The starting design is a 68-residue helical minibinder that lays its second and third helices against the UPF0102 protein SAMN05660299_02097 from Bacillota.

Target sequence: MKDKELGNLGESLAVKYLRNHGYTILIKNFRTRIGEIDIIAQKNNMIIFIEVKTRISFHYGRPSEAVEYRKQYKLKKVAEGYLTQKNSWNSPCRFDVIEVMAGADKNYRIHHIKNAFIVSY

Starting binder sequence: MKLTEEERRRAIEELLREFEREVKKGDKRLPFIFYTKLANVLSDLSDEEQVARYEEFKRRMEEIARRQ

Backbone model:
Amino acid sequence: MKDKELGNLGESLAVKYLRNHGYTILIKNFRTRIGEIDIIAQKNNMIIFIEVKTRISFHYGRPSEAVEYRKQYKLKKVAEGYLTQKNSWNSPCRFDVIEVMAGADKNYRIHHIKNAFIVSY
Amino acid sequence: MKLTEEERRRAIEELLREFEREVKKGDKRLPFIFYTKLANVLSDLSDEEQVARYEEFKRRMEEIARRQ
């Protein structure tokens, strides 16, 4: 499996899903020295930081997996970088996960998990 | 639902009291910090309800900050 190619397809599908559901895409692949956020979107006045997980569905199916704690911490720090650069600290925000599940027949399903993880301070 | 409406309202008011204690320190990140705390309180609500609660919470924080 070409992981990079699958990941790029998953992000493209997530963007299409988001636009079809009333989100505006602000930036893709936002990077700081600590890491990257796959998609930053906006709906109304809320900024949504989105991690895209692309996986191949086995014939039995699998339950959704949470974003690992270490990854959650990195996403928090990258989001702080974005808010610093845009001076947008007052904007409501949340962290979501979009799971893109590639079936054996190359059909894709989207599962949008809103408020997907809790960030401790 | 994980929280009753009364439990949720109490949790939100407690967050606002905490914000009021912290806002005098001038930390620019404070709204982001409190939005992430609010996410815990709202996680079982619909998308539309969450958006409305975030907007109200934002107004309440701005009001508190202006009183400092």

On binder helix 2, F32 sits among target residues that include A79, L83, W89 and F95. The binder's Y35 lies along the target stretch from N90 to C93, while its T36 and N40 meet target V119 and I118, respectively. On helix 3, D47 forms salt bridges with target K43, R94 and K114, and the binder's Y54 rests on target M46 and P92.

All structures and effects described here are computational predictions, unconfirmed by experiment. Every mutation is in the binder, and each candidate is built from, and compared with, the best design so far.

## Candidate 1: P31F, T36L, S46P

Together, P31F, T36L and S46P are predicted to be neutral. Position 36 trades target V119 for K76 and F95, while F31 only grazes target W89 and N90, where proline rested against N90. Position 46 lies in a binder loop and makes no lasting contact with either side chain. The individual effects could be small or could cancel. The starting design is kept.

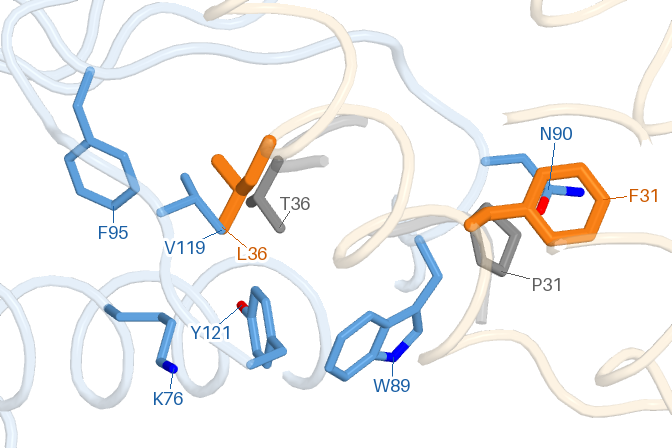
T36L and P31F with target K76, W89, N90, F95 and V119, showing old side chains in gray, new ones in orange and target residues in blue. Only one of the repeated predictions is pictured each time, with dashes for its possible hydrogen bonds; the description keeps to bonds found in a majority of the models.

## Candidate 2: D47N

D47N reduces predicted binding. Aspartate pairs with the positively charged cluster of target K43, R94 and K114, whereas the asparagine variant cannot be placed reliably on the target. Because the two side chains are nearly the same size, the lost negative charge is the likely cause. D47 stays.

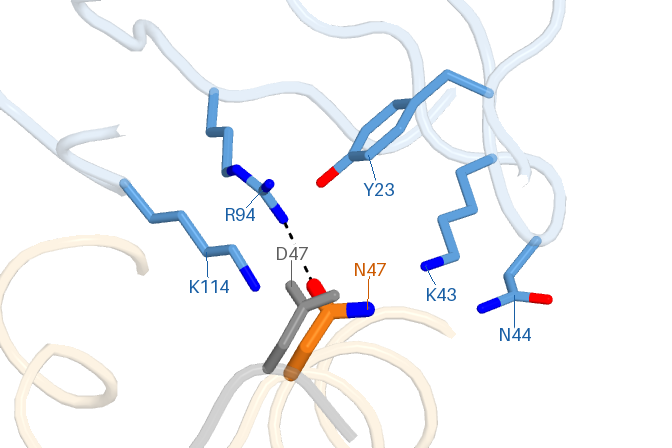
D47N with target Y23, K43, N44, R94 and K114.

## Candidate 3: P31F, K37Q, N40A

Predicted binding is unchanged by P31F, K37Q and N40A. On helix 2, Q37 reaches target I118 and hydrogen-bonds to the V119 backbone, where lysine had no consistent partner. Against that, the short A40 loosens its contact with target I118, F31 again skims the surface, and binder D47 loses its salt bridge to target R94. Gains and losses may balance, and none of the mutations is kept.

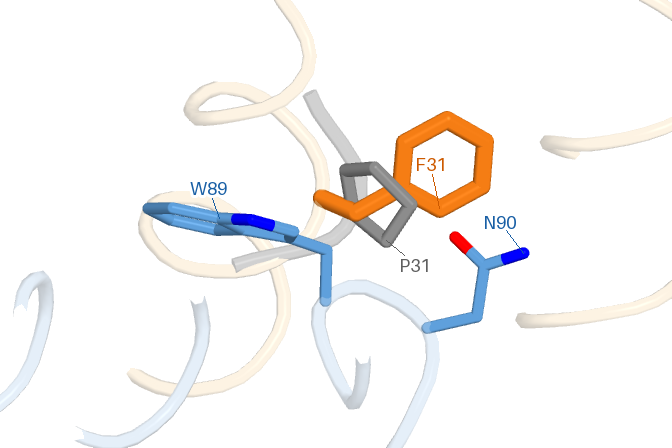
P31F beside target W89 and N90.

## Candidate 4: R29M, N40I, Y54V

The combination of R29M, N40I and Y54V is predicted to be deleterious. Locally, little seems amiss: M29 removes a positive charge near target K77, I40 touches target N115 as well as I118, and V54 still meets target M46 and P92. Elsewhere, binder D47 loses its bridge to target R94, but that also happens in the neutral candidate 3. The contacts offer no clear explanation, and the starting design remains the best so far.

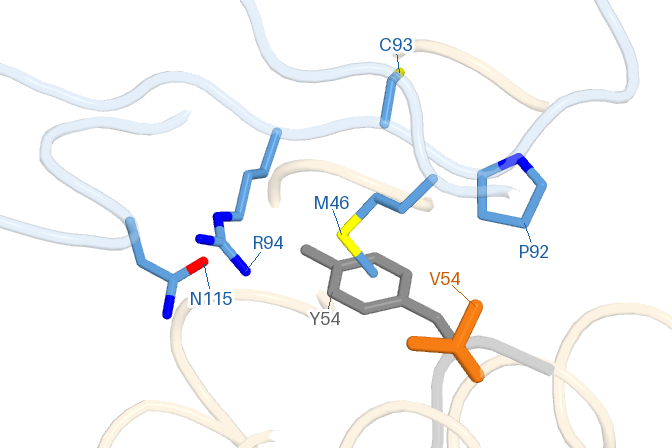
Y54V with target M46, P92, C93, R94 and N115.

## Candidate 5: T36L

On its own, T36L improves predicted binding. Threonine at this helix 2 position touches target V119, whereas leucine reaches target F95 and K76. A longer, nonpolar side chain probably suits the aromatic ring and the hydrocarbon portion of the lysine, even though binder F32 gives up its own contact with K76. The same mutation brings no net gain in candidate 1, suggesting that P31F, S46P or both offset it there. T36L is carried forward.

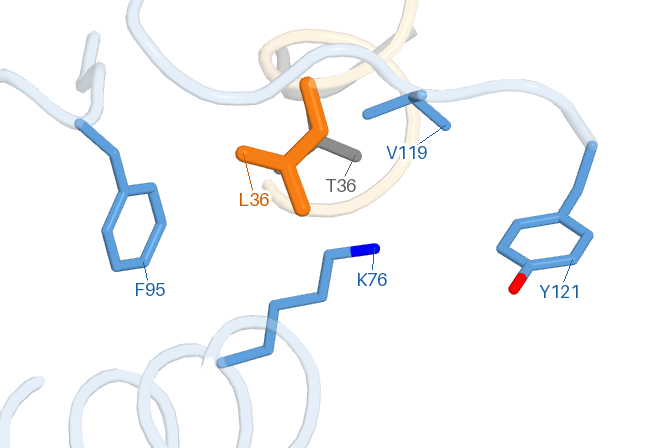
T36L with target K76, F95, V119 and Y121.

## Candidate 6: N40A, V41L, Y54M

N40A, V41L and Y54M are jointly predicted to be beneficial. M54 keeps target P92 but gives up the tyrosine's contact with M46 and hydrogen bond to N115. A40 sheds only faint contacts, and position 41 does not engage the target before or after. Meanwhile, binder A39 swaps packing against target N115 for a backbone hydrogen bond, and binder F32 regains target K76. The helices may settle a little differently, but no single mutation can be credited. All three are carried forward.

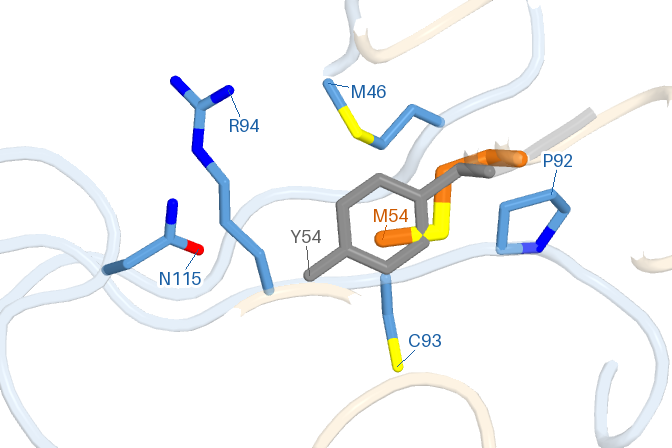
Y54M near target M46, P92 and N115.

## Candidate 7: P31F, Y35R, M54G

With P31F, Y35R and M54G, predicted binding is greatly reduced. The variant has no dependable bound arrangement, so its new contacts cannot be read. Beforehand, binder Y35 hydrogen-bonds to the target N90 backbone and shares target P92 with binder M54. Replacing both residues may disturb the fit against this loop, though the mutations cannot be judged separately. Candidate 6 remains the best design so far.

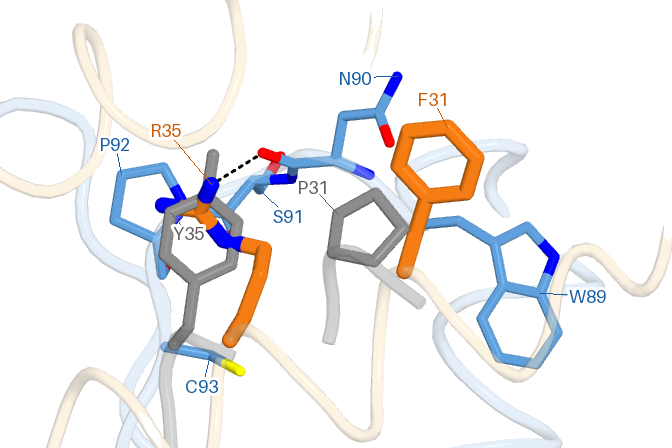
Y35R and P31F with the target stretch from W89 to C93.

## Candidate 8: P31E, Y35W, V51T

P31E, Y35W and V51T together are predicted to be strongly deleterious. The bulkier W35 loses target N90 and moves its hydrogen bond to the S91 backbone. On helix 3, T51 gains a hydrogen bond to target N44 but loses M46. E31, like the proline, only brushes the target, and binder E48 loses a salt bridge to target K43. A poorer fit at position 35 or 51 is plausible, but these modest shifts do not fully explain so large a drop. The set is discarded.

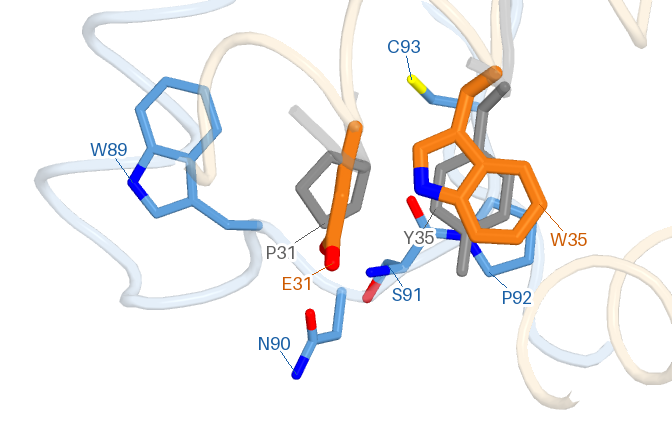
Y35W and P31E with target W89, N90, S91, P92 and C93.

## Candidate 9: A40N

Restoring asparagine through A40N leaves predicted binding unchanged. Alanine has no regular partner, and asparagine makes only glancing contact with target F117, I118 and V119, so this position appears peripheral. The contact of binder F32 with target K76 and the bridge from binder E48 to target K43 both disappear at no evident cost. This also suggests that candidate 6 owes its gain to V41L, Y54M or both. The best design so far keeps A40.

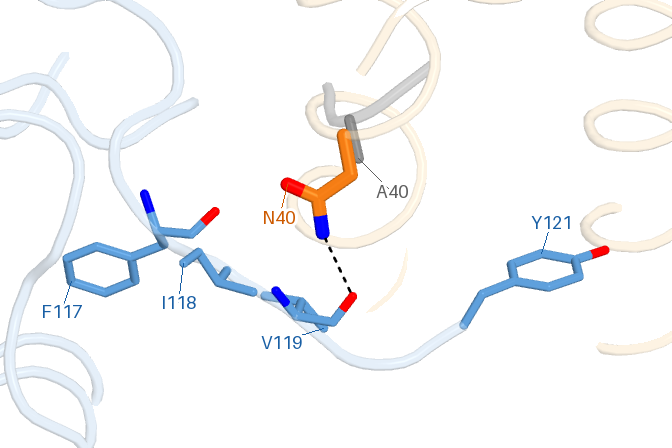
A40N beside target F117, I118, V119 and Y121.

## Candidate 10: Y35N, A40N, M54G

Predicted binding is improved by Y35N, A40N and M54G. The compact N35 hydrogen-bonds to the backbone of target S91 as well as N90 and still touches P92. G54 all but withdraws from target P92, binder Q50 picks up target M46, and N40 settles against target I118.

Since A40N alone is neutral, the gain probably involves position 35, position 54 or both. A small amide is well suited to pairing with exposed loop backbone, although its contribution is not isolated here. M54G, also present in candidate 7, is evidently tolerable in this setting. All three mutations are carried forward.

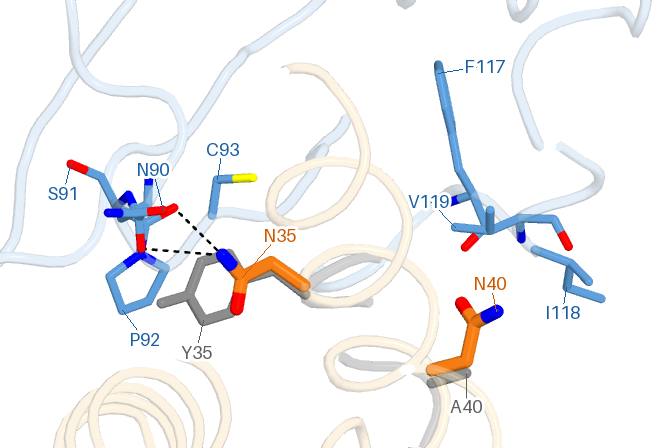
Y35N and A40N with target N90 to C93 and F117 to V119.

## Candidate 11: N35L

N35L is predicted to be deleterious. Leucine lies against target N90, S91 and P92, but its side chain cannot make the asparagine's hydrogen bonds to their backbone. A new bond from binder E62 to target N90 does not make up the difference. As the two residues are similar in size, polar pairing seems to matter more here than simply filling the space. N35 is retained.

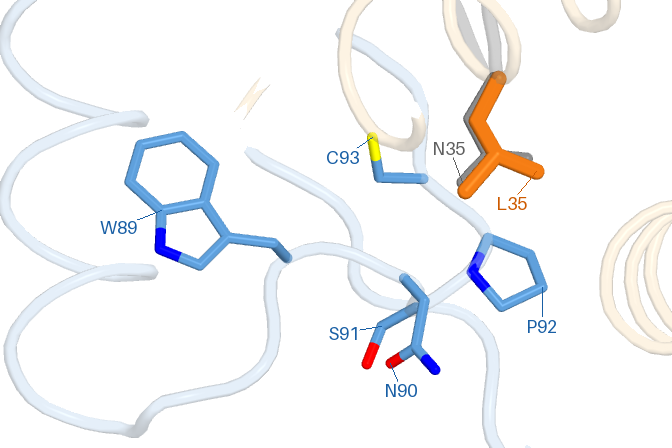
N35L against the target stretch from W89 to C93.

## Candidate 12: K58N

The predicted effect of K58N is neutral. Either side chain at this helix 3 position rests on target N90, so the lysine's charge appears dispensable. Binder P31 gains contact with target W89, while binder N35 loses its hydrogen bond to target N90 but keeps the one to S91, suggesting that a partial loss of this pairing is tolerated. The mutation is not adopted.

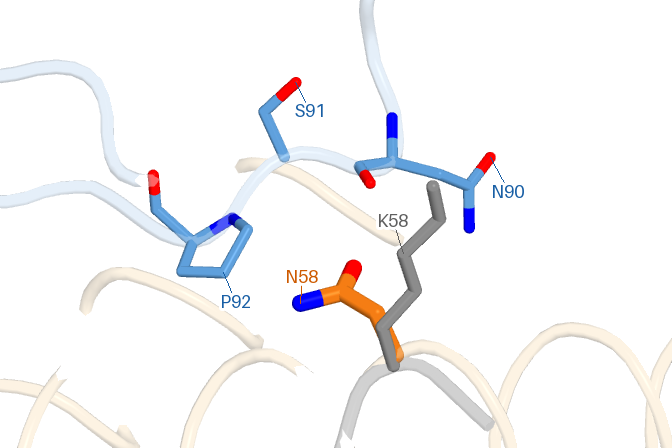
K58N with target N90, S91 and P92.

## Candidate 13: P31F, V51I, G54M

Combining P31F, V51I and G54M reduces predicted binding. F31 and I51 keep the partners of the residues they replace. M54 reaches target M46 and P92, while binder Q50 loses M46 and binder N35 loses P92 and its bond to target N90. Methionine may be competing with its neighbors for the same surface. That would be specific to this background, since M54 is part of the improved candidate 6, and the other mutations may also contribute. None is kept.

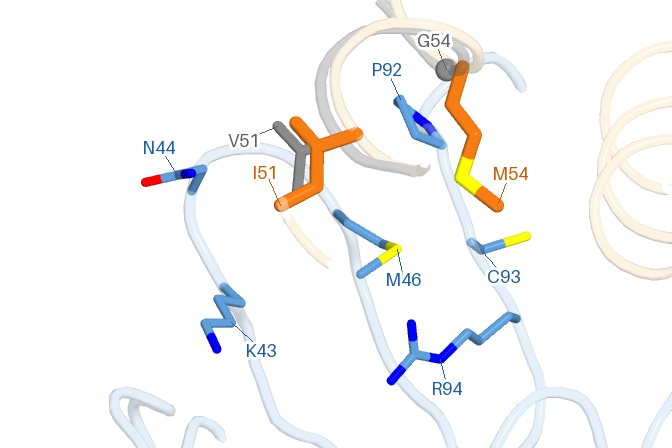
V51I and G54M with target K43, N44, M46 and P92.

## Candidate 14: K28R

K28R makes no appreciable difference to predicted binding. From their place in a binder loop, lysine and arginine both just reach target W89. The swap preserves charge at the rim of the interface, which probably explains its lack of effect. K28 stays.

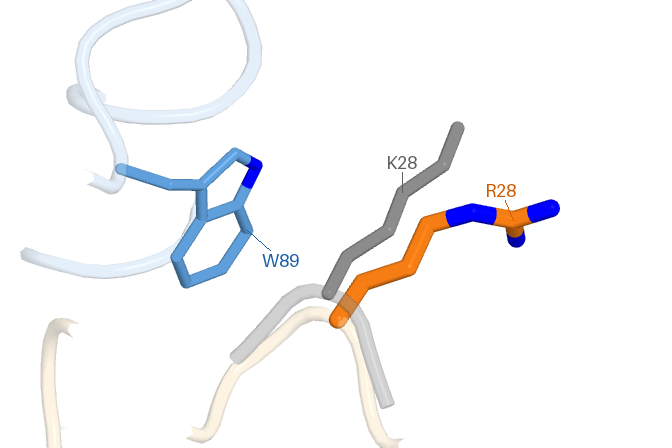
K28R beside target W89.

## Candidate 15: K28Q, R29M, F32Y

K28Q, R29M and F32Y are predicted to be deleterious as a set. Q28 engages target W89 more fully, but M29 forfeits the salt bridge that arginine now makes with target E80. Y32 gains target Y121 and a backbone-to-backbone hydrogen bond with W89, yet loses A79 and F95. Its hydroxyl may fit poorly in this largely nonpolar pocket, and either that or the missing charge pair could explain the result. Candidate 10 remains the best design so far.

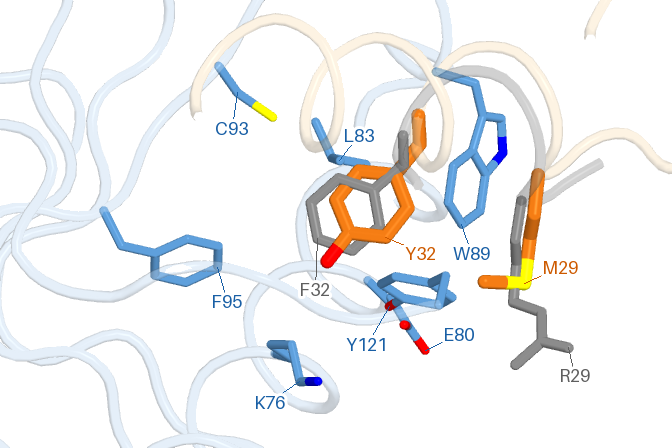
F32Y and R29M with target E80, L83, W89, F95 and Y121.

## Candidate 16: L36F

L36F sharply reduces predicted binding. In the best design so far, leucine nestles among target K76, C93, F95, V119 and Y121, and phenylalanine keeps only F95. The rigid ring is probably too large or too flat for the site. Alongside T36L, this suggests that shape counts as much as nonpolar character, with leucine favored over both a smaller polar residue and a larger aromatic one. L36 is retained.

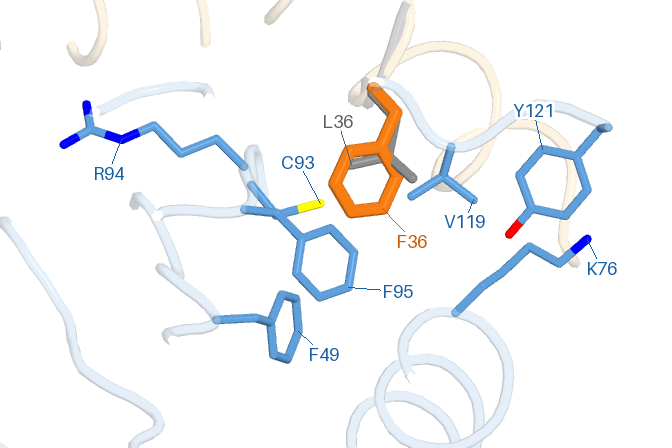
L36F among target F49, K76, C93, F95, V119 and Y121.

## Candidate 17: R29G, D47S, K58E

Together, R29G, D47S and K58E are predicted to be strongly deleterious. No trustworthy placement emerges for this variant. G29 removes the side chain that pairs with target E80 and could make helix 2 less stable, S47 removes the charge facing target K43, R94 and K114, and E58 reverses the charge beside target N90. The D47N result makes D47S a likely contributor, though its share is unknown. The set is discarded.

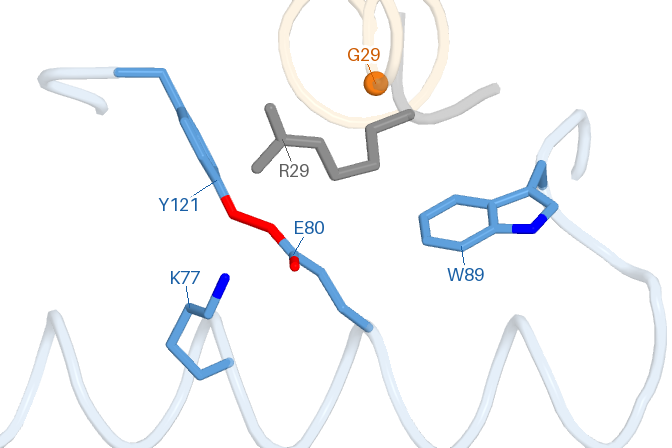
R29G with target K77, E80, W89 and Y121, with the variant superimposed on the earlier design's pose.

## The final design

Candidate 10 is the best overall, with a confidently modelled interface and predicted binding greatly improved over the start. It differs from the starting design by Y35N, T36L, V41L and Y54G, as position 40 is back to asparagine.

Final binder sequence: MKLTEEERRRAIEELLREFEREVKKGDKRLPFIFNLKLANLLSDLSDEEQVARGEEFKRRMEEIARRQ

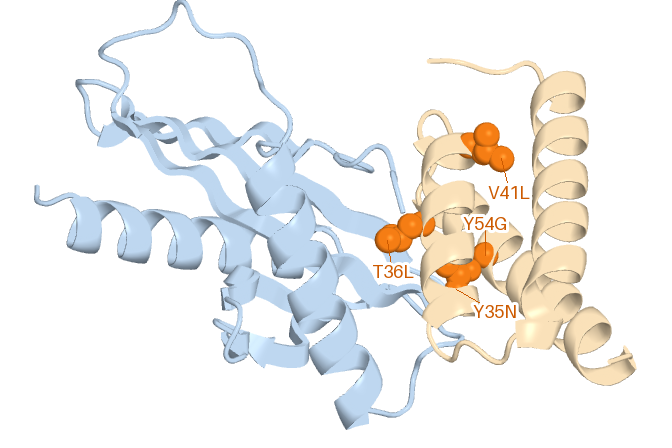
The whole final complex, with the target in pale blue, the binder in pale orange and side chains that differ from the start as orange spheres.

## What this target wants

The predictions favor a nonpolar core on binder helix 2, supported by specific polar contacts. Single mutations give the firmest evidence for three binder positions: leucine at 36 for the pocket around target F95 and V119, a hydrogen-bonding residue such as asparagine at 35 for the backbone of target N90 and S91, and negatively charged aspartate at 47 for target K43, R94 and K114. Binder F32, in the pocket lined by target L83 and W89, and binder R29, opposite target E80, also look worth keeping, though they are changed only in combinations.

Binder positions 28, 40 and 58 tolerate the single substitutions tried. Position 54 needs no large side chain in the final design, and the contribution of L41 is unresolved. The predictions argue against an aromatic ring at 36, a purely nonpolar side chain at 35 and loss of the charge at 47. Less directly, they discourage arginine or tryptophan at 35 and tyrosine at 32, and they give no reason to replace P31.